Scientist: The target is a YgjP-like metallopeptidase domain-containing protein.

Target sequence: MKSSQYPAQDLKRRVLAWAVKLKVNPRAVRVQDMHRKWGSCSSTGTITLASDLLDQEQRFQDYVIVHELLHLRFATHGRMFKALMSAYVPGWRAMEGMGQHRICRKYRSTRSTV

Starting binder sequence: NAVLALFFTEREVRAMSNEQKAQEFLLFLEEIAKVSEDYRRLFERAHRVFERYKAGEISAEESDRRFAGFYREFMRLFEAR

Computed backbone of the complex, before any changes:
């Protein structure tokens, strides 16, 4: 198949593949500019990803995608959430602070904090 | 087209031709076919119809009719999980 003429659609297609693997059903998937988070899961089931997530390493992209998709089933980071994160995104805890909140994207690579 | 609403806004979908909708559907379906036999079988059927349409072997109207069925089948599989 030819690649989509919409570059963000490659990211959205990966979200759908993950949703199938995780057995979750997002209502919608959007890619847009975001400054405070890499992704979000709305109460209505819309998954939103930051457009500059595409510039990150694929492993981090998968971390963000899986994290937000699991919130379709689990409101909190309880035992099952963490077990599934560990199964599908090994080593995810090293990325945990980055996925929840981000310092302004323009400063992230030069202003990393612990 | 409920399947495209997962990934495109209403405005974007209204701007798409039926051929563009089928193309985007196939791209999404191809990706999930890698992880599910049900979606793989659906992809193979839909891809064959699209290729015949592109080759002039079936009309745009027949292709549109067949794809409406594929969209419904996708949503049935997606919602049944």
């Amino acid at each position: 198949m030819k690649s989509s003429q919409y570059p963000a659609q490659d990211l959205k297609r990966r979200v759908l593949a993950w949703a199938v693997k995780l057995k979750v059903n997002p209502r919608a998937v959007r890619v847009q500019d975001m400054h405070r988070k890499w992704g979000s899961c709305s109460s209505t089931g819309t998954i939103t990803l930051a457009s500059d997530l595409l510039d990150q390493e694929q492993r981090f992209q998968d971390y963000v995608i899986v994290h937000e998709l699991l919130h379709l089933r689990f409101a909190t980071h309880g035992r099952m959430f963490k077990a599934l994160m560990s199964a599908y995104v090994p080593g995810w805890r090293a990325m945990e602070g980055m996925g929840q909140h981000r310092i302004c994207r323009k400063y992230r690579s030069t202003r990393s904090t612990v | 087209n409920a399947v495209l609403a997962l990934f495109f806004t209403e405005r974007e979908v209204r701007a798409m031709s039926n051929e563009q909708k089928a193309q985007e559907f196939l791209l999404f379906l191809e990706e999930i076919a890698k992880v599910s036999e049900d979606y793989r079988r659906l992809f193979e059927r839909a891809h064959r119809v699209f290729e015949r349409y592109k080759a002039g072997e079936i009309s745009a109207e027949e292709s549109d009719r067949r794809f409406a069925g594929f969209y419904r089948e996708f949503m049935r599989l997606f919602e049944a999980r």

Colleague: Every structure and every effect on binding here is computed, not measured.

Scientist: The first candidate carries I32Y, in the binder's third helix. How does it fare?

Colleague: Predicted binding is reduced. Ile32 rests against the target's Leu16, Ala17 and Val20, a nonpolar patch on a helix. With tyrosine, no reliable pose emerges, perhaps because the large, polar-tipped ring fits that patch poorly. The starting design remains the template, the best so far on which each candidate is built.

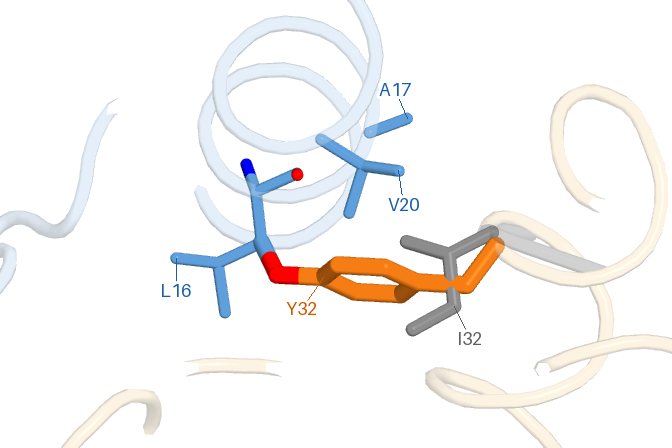
I32Y, with the old side chain in gray, the new one in orange, and target residues Leu16, Ala17 and Val20 in blue. Throughout, dashed lines are the polar contacts of just the one model drawn; a bond that most other predictions lack is treated as absent in the text.

Scientist: What about F28I, in the same helix?

Colleague: This swap improves predicted binding and gives a new template. Phe28 touches the target's Lys12, Arg13 and Leu16, whereas isoleucine keeps only Arg13. However, binder residues Leu6, Phe7 and Glu31 gain contacts with target residues Leu16, Arg13 and Arg14, respectively, while the binder's Val35 loses target Lys21. The smaller side chain may let its neighbours settle closer.

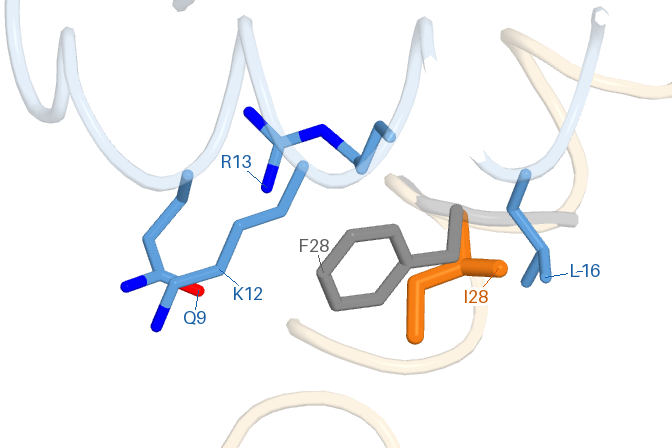
F28I beside target residues Gln9, Lys12, Arg13 and Leu16.

Scientist: And E31W, one turn along?

Colleague: Predicted binding is sharply reduced. Glu31 lies against the target's Arg13 and Arg14, and the tryptophan candidate cannot be placed with confidence. A bulky, neutral ring is probably a poor substitute for a negative charge beside two arginines.

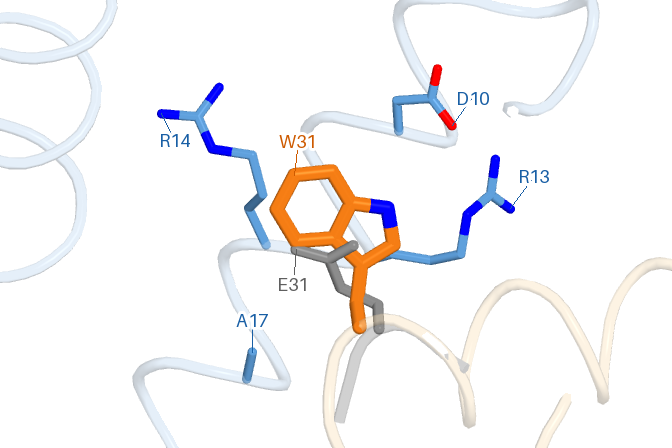
E31W with target residues Asp10, Arg13, Arg14 and Ala17.

Scientist: What does L6F do in the binder's first helix?

Colleague: It reduces predicted binding. Leu6 touches the target's Leu16, while its backbone hydrogen-bonds to Val29 and Arg30 on a target strand. The pose with phenylalanine is uncertain, so it is only an inference that the ring is too large for this arrangement.

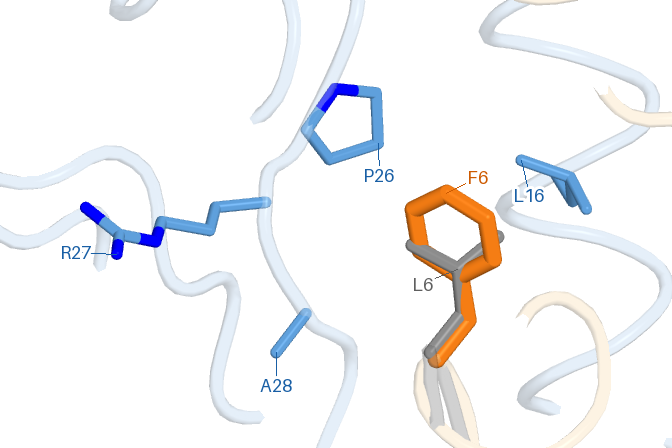
L6F near target residues Leu16, Pro26, Arg27 and Ala28.

Scientist: Back at binder position 31, how does E31Q compare with the template?

Colleague: Predicted binding is reduced, so Glu31 stays. Glutamine still touches the target's Arg13 but loses Arg14. Since it is about the size of glutamate and carries no charge, this suggests that the negative charge matters, which also fits the tryptophan result.

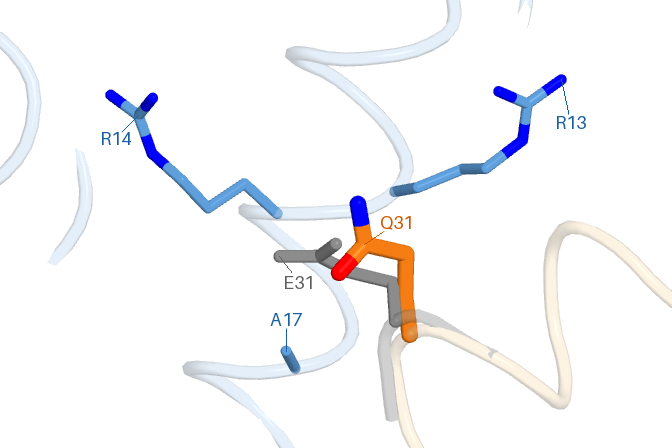
E31Q alongside target residues Arg13, Arg14 and Ala17.

Scientist: What happens with I32R?

Colleague: Predicted binding is greatly reduced. Isoleucine's fit against target Leu16, Ala17 and Val20 gives way to a complex with no dependable pose. Burying a charge on a nonpolar surface is generally costly, and together with tyrosine, this points to a preference for a compact hydrophobic side chain.

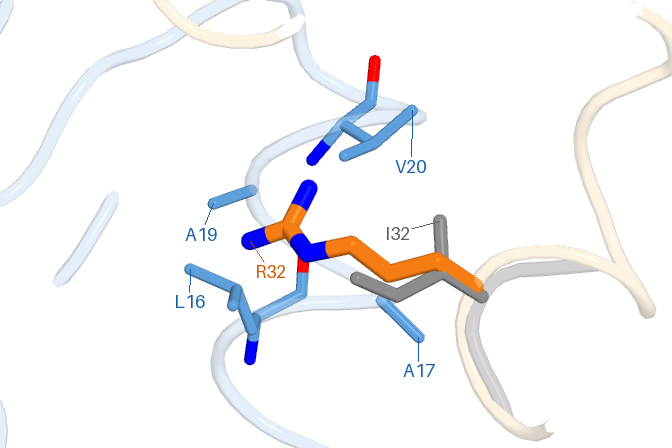
I32R, laid onto the earlier design's pose, with target residues Leu16, Ala17, Ala19 and Val20.

Scientist: How about E79A, in the binder's fifth helix?

Colleague: That leaves predicted binding essentially unchanged, and the swap is not kept. Glutamate and alanine both merely graze the target's Asn25, so there seems little to lose. Elsewhere, binder Arg81 gains a contact with target Val20, while binder Ile32 and Phe78 lose target Ala17 and Val20, respectively.

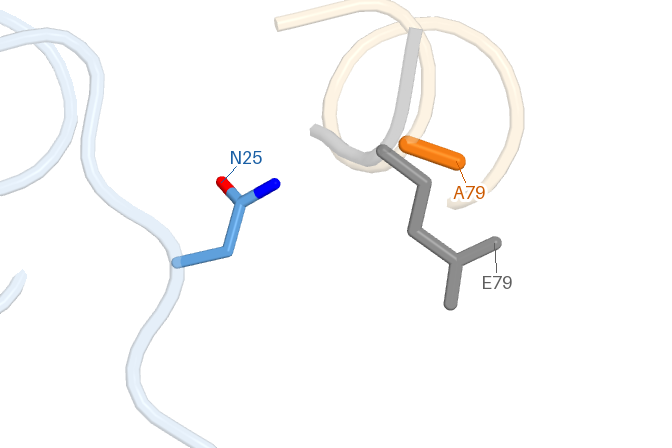
E79A next to target residue Asn25.

Scientist: Suppose L27R, in the third helix, is combined with E79A.

Colleague: The pair reduces predicted binding. In the template, Leu27 leans on the target's Arg13, but this candidate has no trustworthy pose to compare. Because E79A alone makes little difference, L27R is the likelier cause, possibly by bringing two positive charges together.

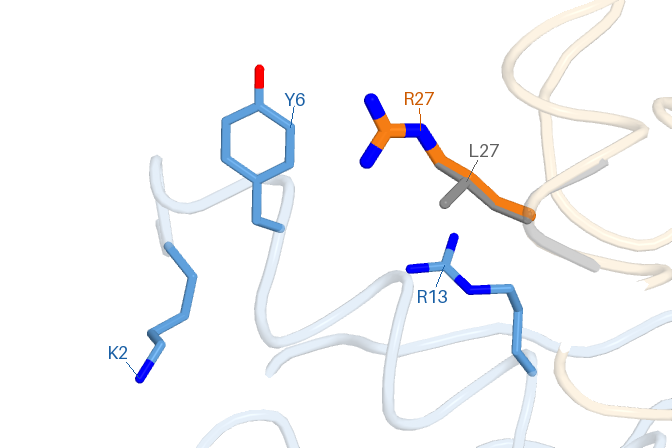
L27R with target residues Lys2, Tyr6 and Arg13.

Scientist: What of S36I, in the loop after that helix?

Colleague: Here predicted binding is strongly reduced. Ser36 only brushes the target's Val20, and the isoleucine candidate's placement is uncertain, so the contacts don't explain the drop. The loop may need a small or polar residue to hold its shape.

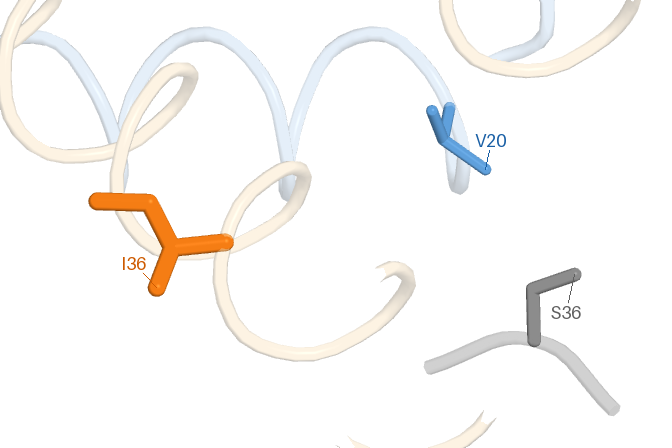
S36I, superimposed on the earlier design's pose, near target residue Val20.

Scientist: And F78W together with E79H, in the fifth helix?

Colleague: Predicted binding is improved, and both swaps enter the template. Tryptophan keeps phenylalanine's contacts with the target's Leu16, Val20 and Asn25, including a backbone hydrogen bond to Asn25, and also reaches Pro26 in the target loop. His79, like glutamate, hardly meets Asn25. The broader ring is a plausible explanation, but neither swap appears alone, so the credit can't be assigned.

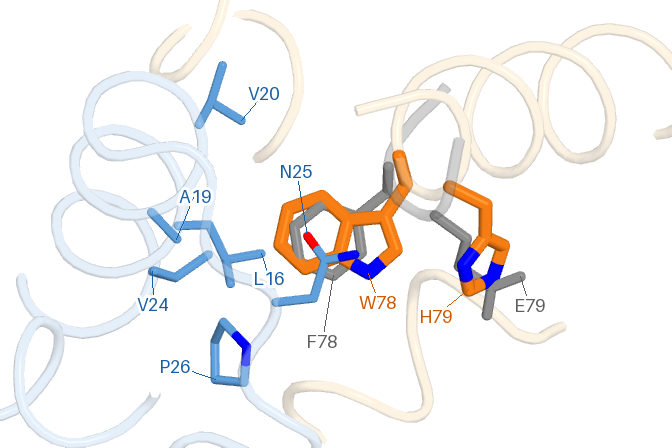
F78W and E79H with target residues Leu16, Ala19, Val20, Val24, Asn25 and Pro26.

Scientist: How does V35L, at the end of the third helix, turn out?

Colleague: It reduces predicted binding. Valine touches the target's Ala17 and Lys21, and leucine adds Val20. The binder's Phe8, Met16 and Glu24 also pick up target Tyr6. Yet binder Leu6, Glu31 and Trp78 lose target Leu16, Arg14 and Val20, respectively. The longer side chain may shift the binder away from more useful contacts.

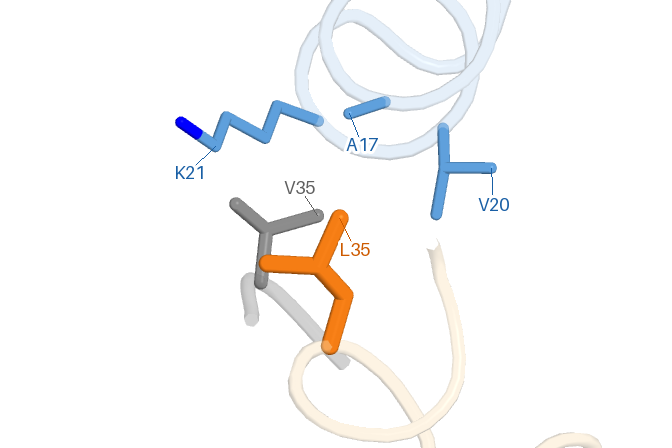
V35L beside target residues Ala17, Val20 and Lys21.

Scientist: What does L27M give?

Colleague: Predicted binding is about the same, so the template keeps Leu27. Leucine here touches the target's Met1, Ser3 and Arg13, and methionine retains just Arg13. The contacts near the target's N-terminus therefore look dispensable.

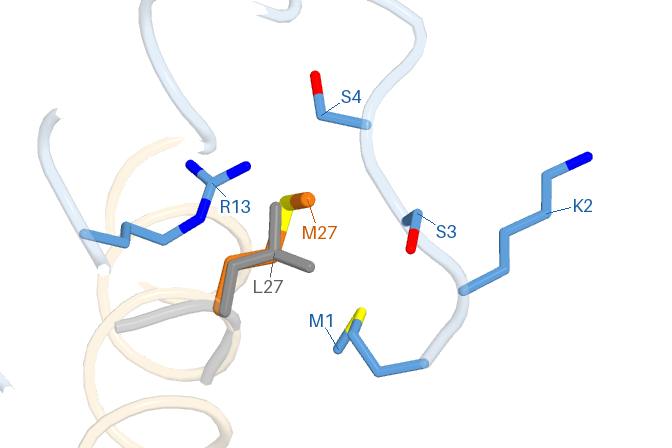
L27M with target residues Met1, Lys2, Ser3, Ser4 and Arg13.

Scientist: And A5R, in the first helix?

Colleague: With that swap, predicted binding is effectively unchanged, and Ala5 stays. Alanine skims the target's Arg30, while arginine finds no lasting partner on the target. The binder's Arg81 gains a hydrogen bond to the backbone of target Ala19, with no evident benefit.

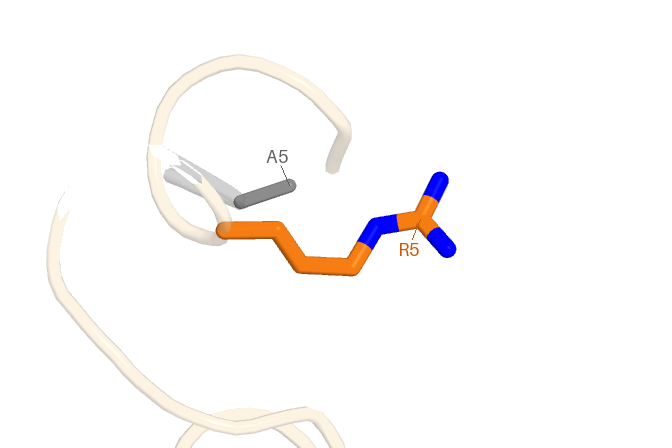
A5R, with no target residue close enough to be drawn.

Scientist: What about L27T?

Colleague: Predicted binding is markedly reduced. Threonine keeps target Arg13 and loses Met1 and Ser3, but so does methionine, so that can't explain the difference. Binder Ile32 also loses target Ala17, and binder Arg81 bonds to the backbone of target Ala19, though both changes occur in neutral candidates too. Perhaps the position needs a longer nonpolar side chain that suits a helix, whereas threonine is short, polar and branched near the backbone.

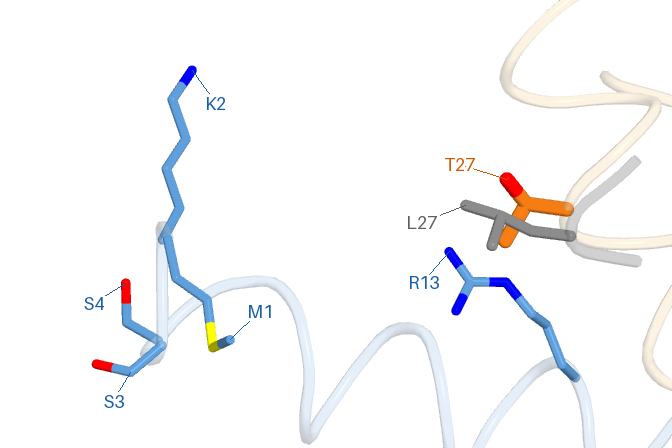
L27T near target residues Met1, Lys2, Ser3, Ser4 and Arg13.

Scientist: How does the candidate with L6S do?

Colleague: Its predicted binding is heavily reduced. Serine preserves the backbone hydrogen bonds to the target's Val29 and Arg30 but loses the contact with Leu16. Taken with the phenylalanine result, this suggests that those bonds need the support of a medium-sized hydrophobic side chain.

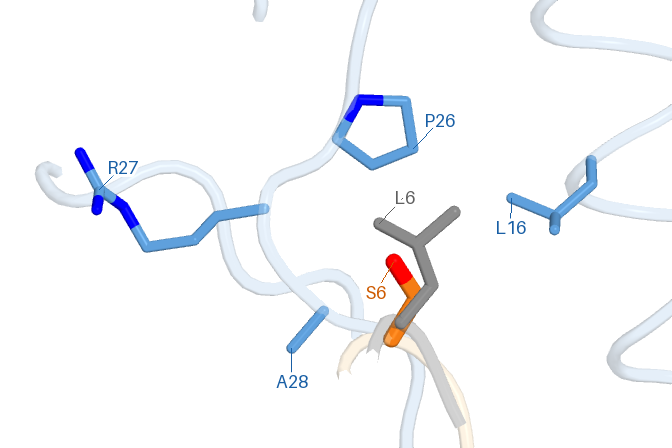
L6S alongside target residues Leu16, Pro26, Arg27 and Ala28.

Scientist: What happens with R81Q, at the binder's C-terminus?

Colleague: Predicted binding is greatly improved, making this the template. Both residues touch the target's Val20, but arginine hydrogen-bonds to target Asn25, whereas glutamine bonds to the backbone of Val24. Binder Phe7 gains target Gln9, and binder Leu6 loses target Leu16, so that contact alone cannot account for leucine's value. A shorter, neutral amide may fit the target loop better and avoid repulsion from its Lys23.

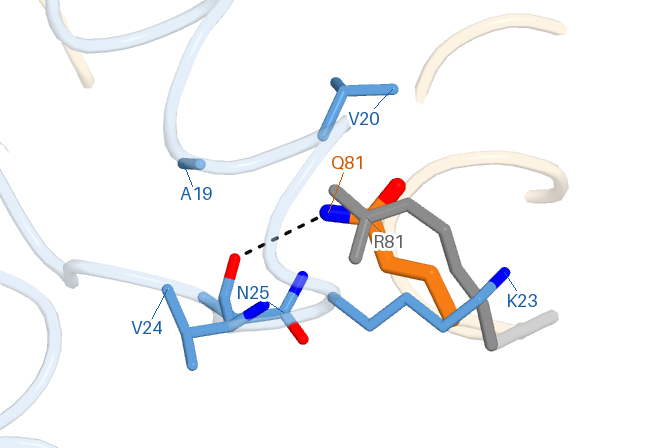
R81Q with target residues Ala19, Val20, Lys23, Val24 and Asn25.

Scientist: And F7V, in the first helix?

Colleague: This improves predicted binding, and the swap is kept. Valine gives up phenylalanine's contacts with the target's Gln9 and Arg13, but still touches Lys12 and Leu16 and keeps the backbone hydrogen bond to Lys12. The binder's Leu6 and Ile28 now reach target Leu16, and its Phe8 gains a backbone hydrogen bond to target Arg30. As with F28I, removing a ring may allow a closer fit nearby.

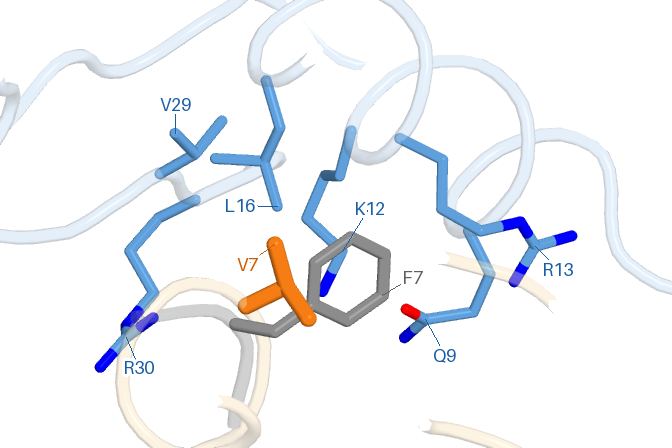
F7V among target residues Gln9, Lys12, Arg13, Leu16, Val29 and Arg30.

Scientist: Which candidate ranks highest overall?

Colleague: The one carrying F7V, F28I, F78W, E79H and R81Q. Its predicted binding is greatly improved over the start, and its interface is modelled with confidence.

Its sequence is: NAVLALVFTEREVRAMSNEQKAQEFLLILEEIAKVSEDYRRLFERAHRVFERYKAGEISAEESDRRFAGFYREFMRLWHAQ

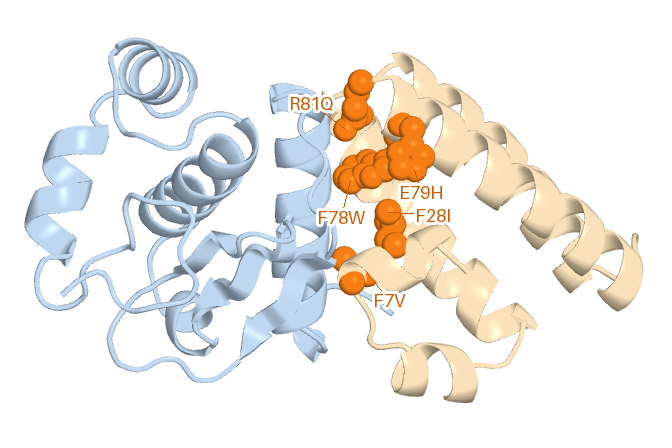
The whole final complex, with the target in pale blue, the binder in pale orange, and side chains that differ from the start as orange spheres.

Scientist: So what does this target want from a binder?

Colleague: The predictions favor compact hydrophobic side chains over the target helix bearing Leu16, Ala17 and Val20, supplied by the binder's Leu6, Val7, Ile28, Ile32 and Val35. Backbone hydrogen bonds tie binder positions 6 to 8 to target Lys12, Val29 and Arg30.

Near the target's Arg13 and Arg14, they favor acidic partners: binder Glu31 touches both, and Glu24 forms a salt bridge with Arg13. Leucine or methionine suits binder position 27. At the target loop from Lys23 to Pro26, they favor a neutral amide at binder position 81 and a broad aromatic at 78, though tryptophan is seen only alongside His79.

They disfavor aromatic rings at binder positions 6, 7, 28, 31 and 32, arginine at 32 and probably 27, small polar residues at 6 and 27, loss of the charge at 31, and extra bulk at 35 or 36. A side chain that touches more of the target is not necessarily better, since its neighbours may lose their fit.